The surface this binder covers is a patch of helices, part charged and part hydrophobic, on a hemerythrin domain-containing protein from Chitinolyticbacter. The binder is a 66-residue minibinder. Every structure and outcome here is a computed estimate, and none has been measured.

Target sequence: MPPTATSSRVASTAVPETARDQVFDLLRSEHRHIRQAFRDVDRFGSSSLQGVELVARTCAALEAHIRLEEELFYPVARTGWRASALVDAAEVRYRGIKQLLTELKRMPADDARFNASFSVLAGYMRLQMREEENVLFKVLIHTPLHWQALFDAMRRRQAELVDEYCLALRRGKRALGPQLISSPSRSTP

Starting binder: MSRRLYELVKEYVMEKYGLSEEEAEEFMALFREKFRRRFGGEDASINYLEVFELIDEVYRELRRRR

Predicted structure:
């Protein structure tokens, strides 16, 4: 039972495995879906009509995932024992990933570098996900963080981000979307 | 499932698959049922890609029924 006084050190208490496991499972589930999205883009080709849609969907998912982690998971994880340097590195890697995402969103699908740029982004994101699951989560497994509060906040934020990015995808009208890839035949002879 | 998400998904599938209003209503009825079963628990989490995976699943199922 945690002390309720202003003790400078928390007495040894069991970390609620269910809430901690729920946080890790939430993030692992997002990583699993992102990995599948990368495989789907590879299968269809990023420049095909289906591939263009999948790239846009994947980029939106990556942005939502990064926001979830930077807003909620990383600030809490950083307070864990021996975790601050790992979180610092993760945020630096995300800075680079976000720059690539911005560049991709401005790049026409027929740009000669589009496929390579997406492949590089996927590689960086795979590294990020592996470092989290194989190093950061293991460092945090015995840390008495406020896991239940974190899970509740992340689940709520996740639902908000789903709504936000579904709405933004409709409004974004990227030139590469089906309804935005019209060839206007305005030139009459 | 929120009303906003319902409307966005319905609009999306009508445009993507060229569905009539009747076909979209059939799609959304099955989608809402599966959404509730998959994400209706109080502790359930949902992410952006899962929405589209469920859309794809529902479309494949309806194609099989036809």
């Amino acid at each position: 039972m945690p002390p309720t006084a202003t003790s400078s050190r928390v007495a040894s208490t069991a970390v609620p495995e269910t809430a901690r496991d729920q946080v890790f499972d939430l993030l692992r589930s997002e990583h699993r879906h992102i990995r599948q999205a990368f495989r789907d883009v590879d299968r269809f080709g990023s420049s095909s009509l289906q591939g263009v849609e999948l790239v846009a969907r994947t980029c939106a998912a990556l942005e939502a995932h990064i926001r979830l982690e930077e807003e909620l998971f990383y600030p809490v994880a950083r307070t864990g024992w021996r975790a601050s340097a790992l979180v610092d590195a993760a945020e630096v890697r995300y800075r680079g990933i976000k720059q690539l995402l911005t560049e991709l969103k401005r790049m026409p699908a027929d740009d000669a570098r589009f496929n390579a740029s997406f492949s590089v982004l996927a590689g960086y994101m795979r590294l990020q996900m592996r470092e989290e699951e194989n190093v950061l989560f293991k460092v945090l497994i015995h840390t008495p963080l406020h896991w239940q509060a974190l899970f509740d906040a992340m689940r709520r934020r996740q639902a908000e981000l789903v709504d936000e990015y579904c709405l933004a995808l409709r409004r974004g009208k990227r030139a590469l979307g089906p309804q935005l890839i019209s060839s206007p035949s305005r030139s009459t002879p | 499932m929120s009303r906003r998400l319902y409307e966005l998904v319905k609009e999306y599938v009508m445009e993507k698959y060229g569905l009539s209003e009747e076909e979209a209503e059939e799609f959304m009825a099955l989608f809402r049922e599966k959404f509730r079963r998959r994400f209706g628990g109080e502790d359930a989490s949902i992410n952006y890609l899962e929405v589209f995976e469920l859309i794809d699943e529902v479309y494949r199922e309806l194609r099989r029924r036809r």

The binder's third helix lies against target His33, Arg57 and their neighbors. Its first helix meets the target around Cys166 and Arg170, and the loop before its third helix passes target Arg155 and Gln158. Each variant is made from the running best, initially the starting binder, and compared with it. Substitutions are always in the binder.

## Variant 1: positions 8, 49 and 50

Problem: Should we prioritize Leu8Phe, Leu49Arg and Glu50Val together when choosing binders to make?

Solution: No, predicted binding falls sharply, and we keep the starting design. In that design, binder Leu8 rests against target Cys166, Leu167 and Arg170, Leu49 nestles among target His33, Ile34, Arg57 and Ala61, and Glu50 hydrogen-bonds to His33. The variant cannot be placed reliably on the target. Arginine at 49 would put a positive charge in a partly hydrophobic site beside target Arg57, a plausible difficulty, but any of the three substitutions could be responsible.

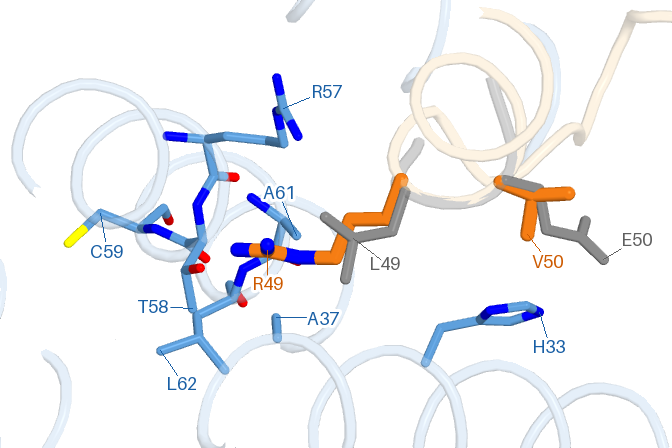
Leu49Arg and Glu50Val, laid onto the earlier design's pose near target His33, Arg57 and Ala61, with old side chains gray, new ones orange and target residues blue. Dashes in these pictures mark polar contacts in a single prediction; a bond that most other predictions lack is treated as absent in the text.

## Variant 2: positions 8, 12 and 45

Problem: Would Leu8Ser, Tyr12Ile and Ser45Gln be a step backward?

Solution: No, they are a large predicted step forward, and all three enter the running best. On the first helix, Ser8 keeps target Cys166 and Arg170 but loses Leu167, while position 12 trades a hydrogen bond to target Arg57 for hydrophobic contact with Leu169. In the loop, position 45 moves from target Leu26 to Arg155, and binder Asp43 gains a backbone hydrogen bond to that arginine. Better packing and a better seated loop may both help, though this comparison cannot divide the credit.

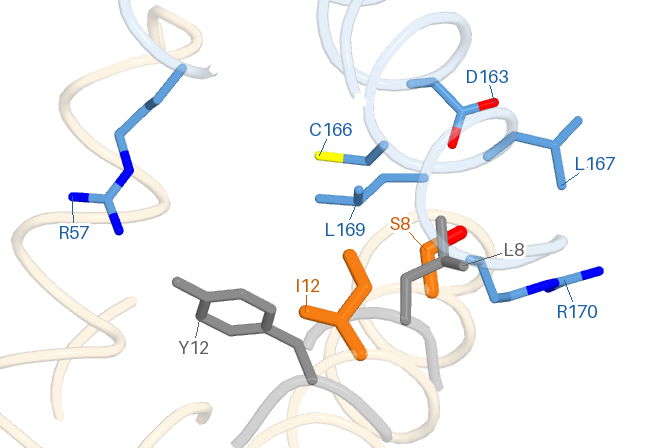
Leu8Ser and Tyr12Ile, with target Arg57, Cys166, Leu167, Leu169 and Arg170.

## Variant 3: position 11

Problem: How does Glu11Trp compare with the running best in affinity?

Solution: The two match closely in the prediction, so Glu11 stays. On the first helix, this glutamate forms a salt bridge with target Arg170. Tryptophan gives up the charge pair but lies against both Arg170 and target Leu169. Either the new packing offsets the loss, or neither interaction matters much.

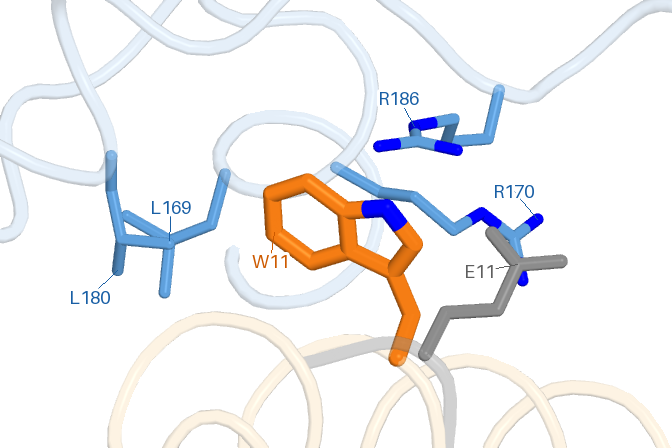
Glu11Trp, with target Leu169 and Arg170.

## Variant 4: position 16

Problem: Does Lys16Trp deserve priority?

Solution: No, modelled binding drops steeply, and Lys16 is retained. This first-helix lysine forms a salt bridge with target Glu53 while sitting near the like charge of target Arg57. Tryptophan would remove that repulsion along with the bridge, and the variant has no dependable bound arrangement. The charge pair may be worth more than the repulsion costs, or the large ring may not fit.

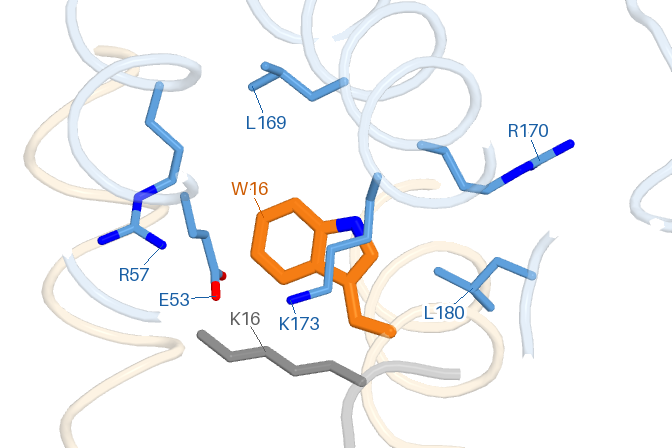
Lys16Trp, with target Glu53, Arg57, Leu169 and Lys173.

## Variant 5: position 11

Problem: Would Glu11Asp set the binder back?

Solution: No, the prediction is more like standing still, and the running best is unchanged. Aspartate is one methylene shorter than glutamate, yet preserves the salt bridge to target Arg170, whose flexible side chain can presumably adjust. Binder Ile46 also picks up contacts with target Gln158, Ala159 and Val162, to no evident benefit.

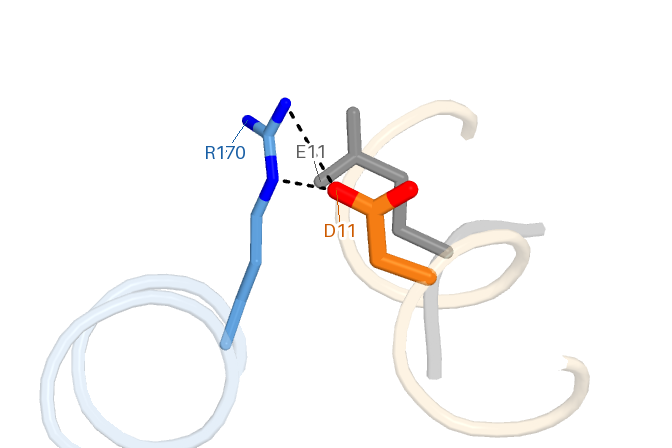
Glu11Asp, with target Arg170.

## Variant 6: position 8

Problem: How does Ser8Tyr measure up to the running best?

Solution: It falls far short in predicted affinity and is set aside. Tyrosine keeps serine's contacts with target Cys166 and Arg170 and adds Leu169. Binder Ile12, however, loses Leu169, and the loop rearranges: Asp43 and Gln45 leave target Arg155 while Ile46 engages Gln158, Ala159 and Val162. The aromatic ring seems to crowd its neighbor and shift the binder, so a side chain can gain a contact while the interface suffers.

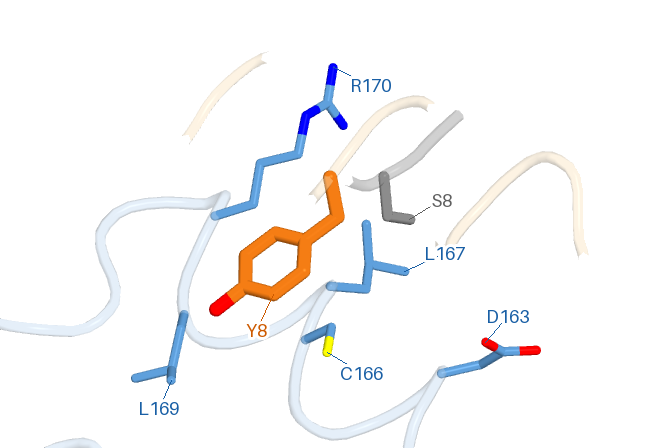
Ser8Tyr, with target Cys166, Leu169 and Arg170.

## Variant 7: position 47

Problem: Should Asn47Leu be high on our list to make?

Solution: No, computed binding falls a long way, and Asn47 remains. It sits just before the third helix, against target Glu30. With leucine, no convincing complex emerges. A hydrocarbon side chain is a poor partner for a carboxylate, and asparagine often caps the start of a helix, so the loss could involve the binder's own shape too.

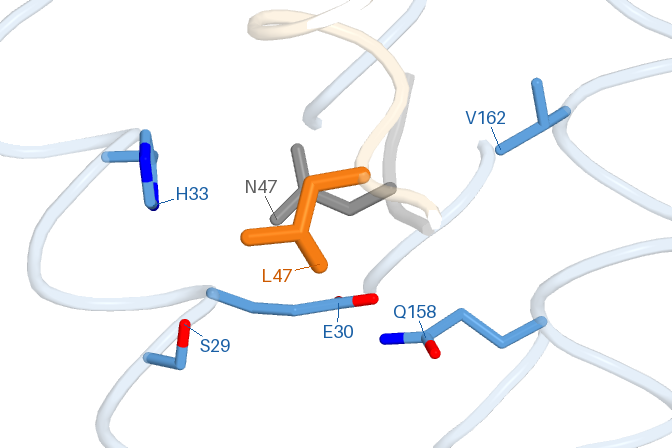
Asn47Leu, with target Ser29, Glu30 and His33.

## Variant 8: position 45

Problem: Is Gln45Asn a step backward?

Solution: No, it is a predicted step forward, and Asn45 joins the running best. Glutamine simply leans against target Arg155. Asparagine keeps that contact, hydrogen-bonds to the backbone of Arg155, and both touches and hydrogen-bonds to target Gln158. The two side chains carry the same amide, so the shorter reach probably puts it where its partners are, with less flexibility to give up on binding.

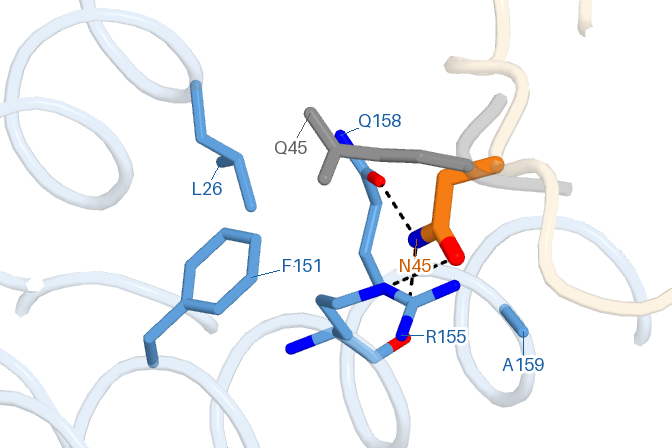
Gln45Asn, with target Arg155, Gln158 and Ala159.

## Variant 9: positions 2, 47 and 53

Problem: How does the combination of Ser2Ala, Asn47Leu and Glu53Met compare in affinity?

Solution: It is predicted to fall well below the running best and is dropped. Binder Ser2 loses the hydroxyl that bonds to target Asp163, Asn47 the amide beside target Glu30, and binder Glu53 the carboxylate that bonds to target His33. The variant's position on the target is uncertain. Since Asn47Leu was very damaging alone, it could account for this result, leaving the other two substitutions unjudged.

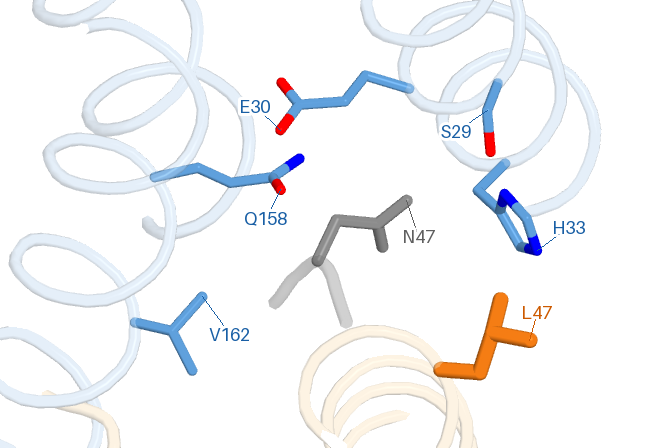
Asn47Leu, laid onto the earlier design's pose near target Ser29, Glu30 and His33.

## Variant 10: position 50

Problem: Is Glu50Leu worth prioritizing?

Solution: No, expected binding falls, so we keep Glu50. Both side chains touch target His33 from the third helix. With leucine, though, binder Glu53 stops packing against that histidine and Tyr48 loses target Val162, while Asn45 gains target Leu26. The helix may settle less well when a greasy side chain replaces an acid beside the polar histidine ring.

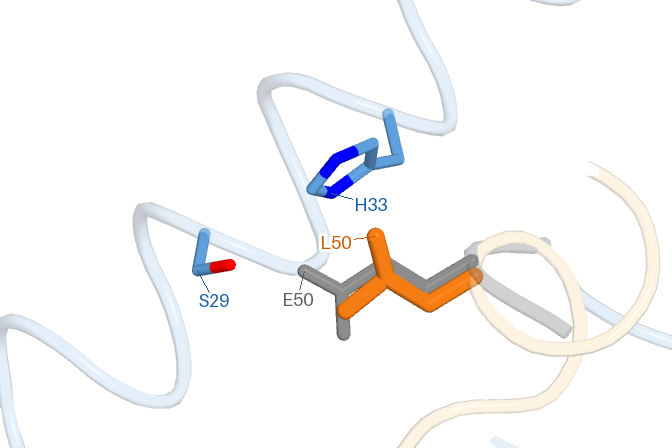
Glu50Leu, with target Ser29 and His33.

## Variant 11: position 11

Problem: Would Glu11Gln cost us ground?

Solution: No, predicted binding holds about level, and Glu11 is kept. Neutral glutamine still touches target Arg170 but forms no salt bridge. Binder Asp56 also loses its bridge to target Arg57, and binder Leu5 and Tyr48 lose target Val162. Taken with tryptophan and aspartate, this suggests that the charge pair at 11 contributes little.

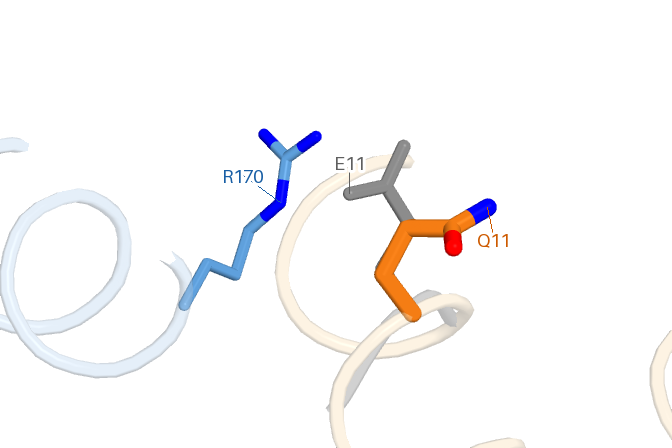
Glu11Gln, with target Arg170.

## Variant 12: position 8

Problem: How does Ser8Leu fare against the running best?

Solution: It outperforms it in predicted affinity and becomes the new running best. Serine touches target Cys166 and hydrogen-bonds to Arg170, whereas leucine lies against Asp163, Cys166 and Leu167. Binder Arg4 gains target Asp163, although binder Ser2 loses its hydrogen bond there, Leu5 loses target Cys166 and Tyr48 loses Val162. Leucine plausibly fills space that serine leaves empty, without tyrosine's bulk. It is also the starting residue, which suggests that the gain in variant 2 came from the other substitutions.

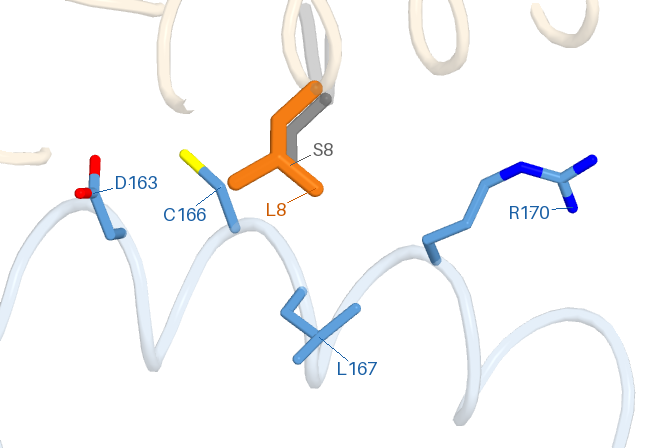
Ser8Leu, with target Asp163, Cys166, Leu167 and Arg170.

## Variant 13: position 4

Problem: Should we give Arg4Asn priority?

Solution: There is no particular reason to, since modelled binding is about the same, and Arg4 stays. Near the start of the first helix, arginine rests against target Asp163, which the shorter asparagine only grazes. Meanwhile binder Leu5 gains target Cys166 and Leu8 gains Arg170. A positive charge at 4 appears dispensable.

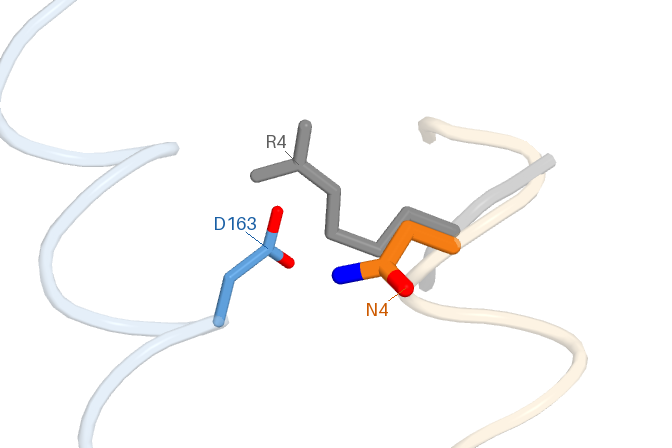
Arg4Asn, with target Asp163.

## Variant 14: position 4

Problem: Would Arg4Leu be a move in the wrong direction?

Solution: Yes, predicted binding worsens greatly, and the running best stands. Arginine's contact with target Asp163 gives way to a complex that cannot be modelled with confidence. Lost charge alone is an unlikely cause, because neutral asparagine is tolerated. A nonpolar group may be unwelcome beside the aspartate, but the contacts do not explain so large a drop.

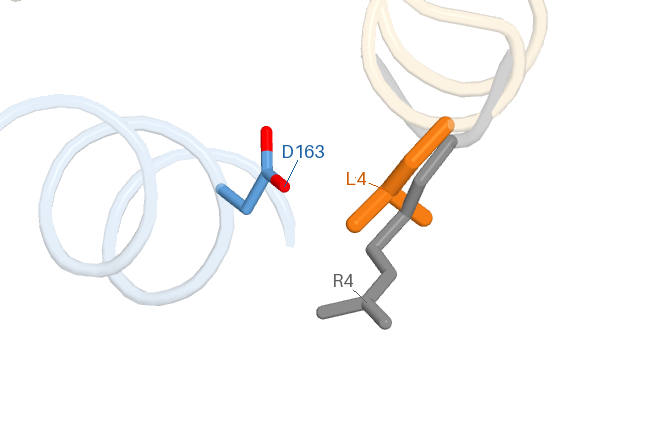
Arg4Leu, laid onto the earlier design's pose near target Asp163.

## Variant 15: positions 43, 45 and 49

Problem: Where do Asp43Gln, Asn45Ile and Leu49Val together stand relative to the running best?

Solution: They fall far behind in computed affinity, and none is carried forward. Binder Asp43 makes a backbone hydrogen bond to target Arg155, which glutamine could in principle keep. Isoleucine, however, lacks the amide with which Asn45 bonds to target Arg155 and Gln158, and valine may underfill Leu49's site among target His33, Ile34, Arg57 and Ala61. With no trustworthy complex to inspect, we cannot separate these possibilities.

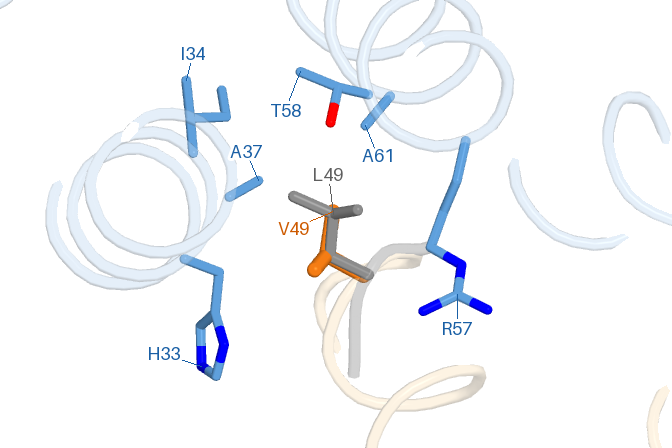
Leu49Val, laid onto the earlier design's pose near target His33, Ile34, Arg57 and Ala61.

## Variant 16: position 4

Problem: Should Arg4His move up the list?

Solution: Nothing argues for it, as expected binding is essentially unchanged, and we retain Arg4. Histidine keeps arginine's contact with target Asp163, and binder Leu5 gains target Cys166. Arginine, asparagine and histidine differ in size and charge, but all can hydrogen-bond, so polarity may be what distinguishes them from leucine here.

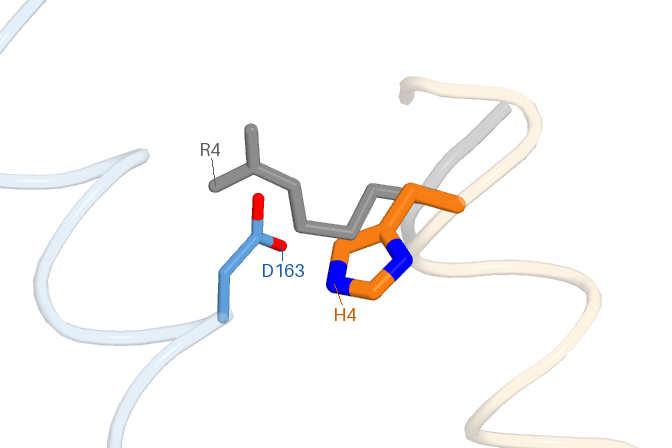
Arg4His, with target Asp163.

## Variant 17: positions 9, 45 and 47

Problem: Would Val9Ile, Asn45Glu and Asn47His be a step backward?

Solution: Yes, predicted binding worsens, and the running best is kept. Neither residue at 9 contacts the target steadily. Glu45 trades asparagine's hydrogen bonds for a salt bridge with target Arg155, and His47 adds a hydrogen bond to target Glu30 and contact with His33. Elsewhere, binder Leu5 gains target Cys166, but Arg4 loses Asp163, Leu49 loses Ile34, and binder Glu53 loses its hydrogen bond to His33. The new interactions apparently do not repay these losses, though no single substitution can be blamed.

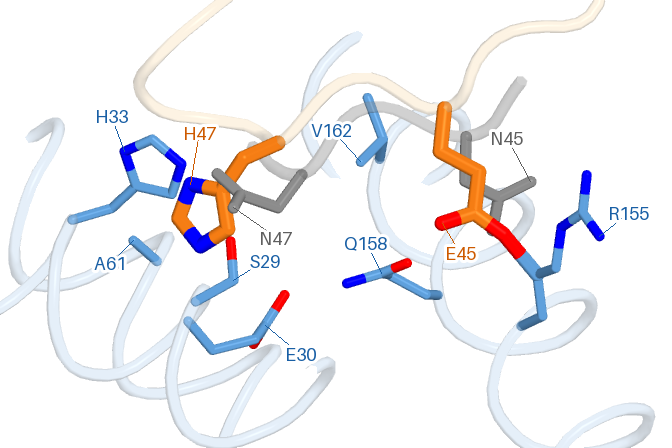
Asn47His and Asn45Glu, with target Glu30, His33, Arg155 and Gln158.

## What this target asks of a binder

The overall best is variant 12, which differs from the start only by Tyr12Ile and Ser45Asn. Its interface is modelled with confidence, and its predicted binding is far better than the starting design's.

Final binder: MSRRLYELVKEIVMEKYGLSEEEAEEFMALFREKFRRRFGGEDANINYLEVFELIDEVYRELRRRR

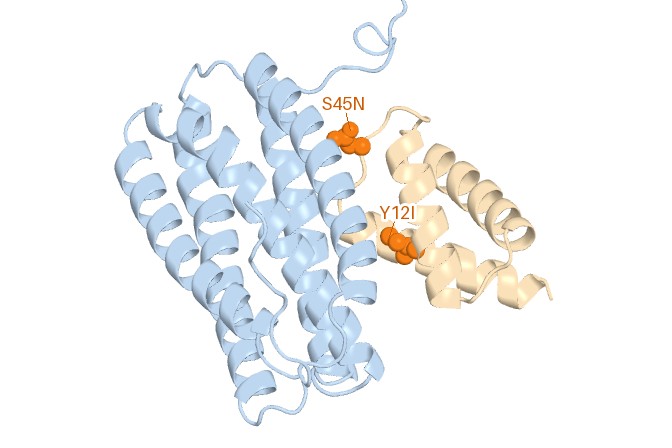
The whole final complex, with the target pale blue, the binder pale orange and the side chains that differ from the start as orange spheres.

On the first helix, the predictions favor medium aliphatic side chains facing target Cys166, Leu167 and Leu169. Leucine at 8 does better than serine, and isoleucine at 12 belongs to the best design, though it was never tested alone. They also favor a polar residue at 4 and lysine at 16, opposite target Glu53, while position 11 accepts varied chemistry. In the loop, they favor asparagine at 45, bonding to target Arg155 and Gln158, and at 47, beside target Glu30.

The third helix supplies the broadest modelled contact. Binder Tyr48, Leu49 and Phe52 surround target Arg57, binder Asp56 pairs with its charge, and binder Glu50 and Glu53 hydrogen-bond to target His33. Of these, only Glu50 was substituted alone, so the case for keeping the others rests mainly on their contacts.

The predictions argue against tyrosine at 8, tryptophan at 16, and leucine at 4, 47 or 50. They favor a binder that puts hydrophobic side chains where they fit without crowding and keeps polar ones opposite the target's polar residues.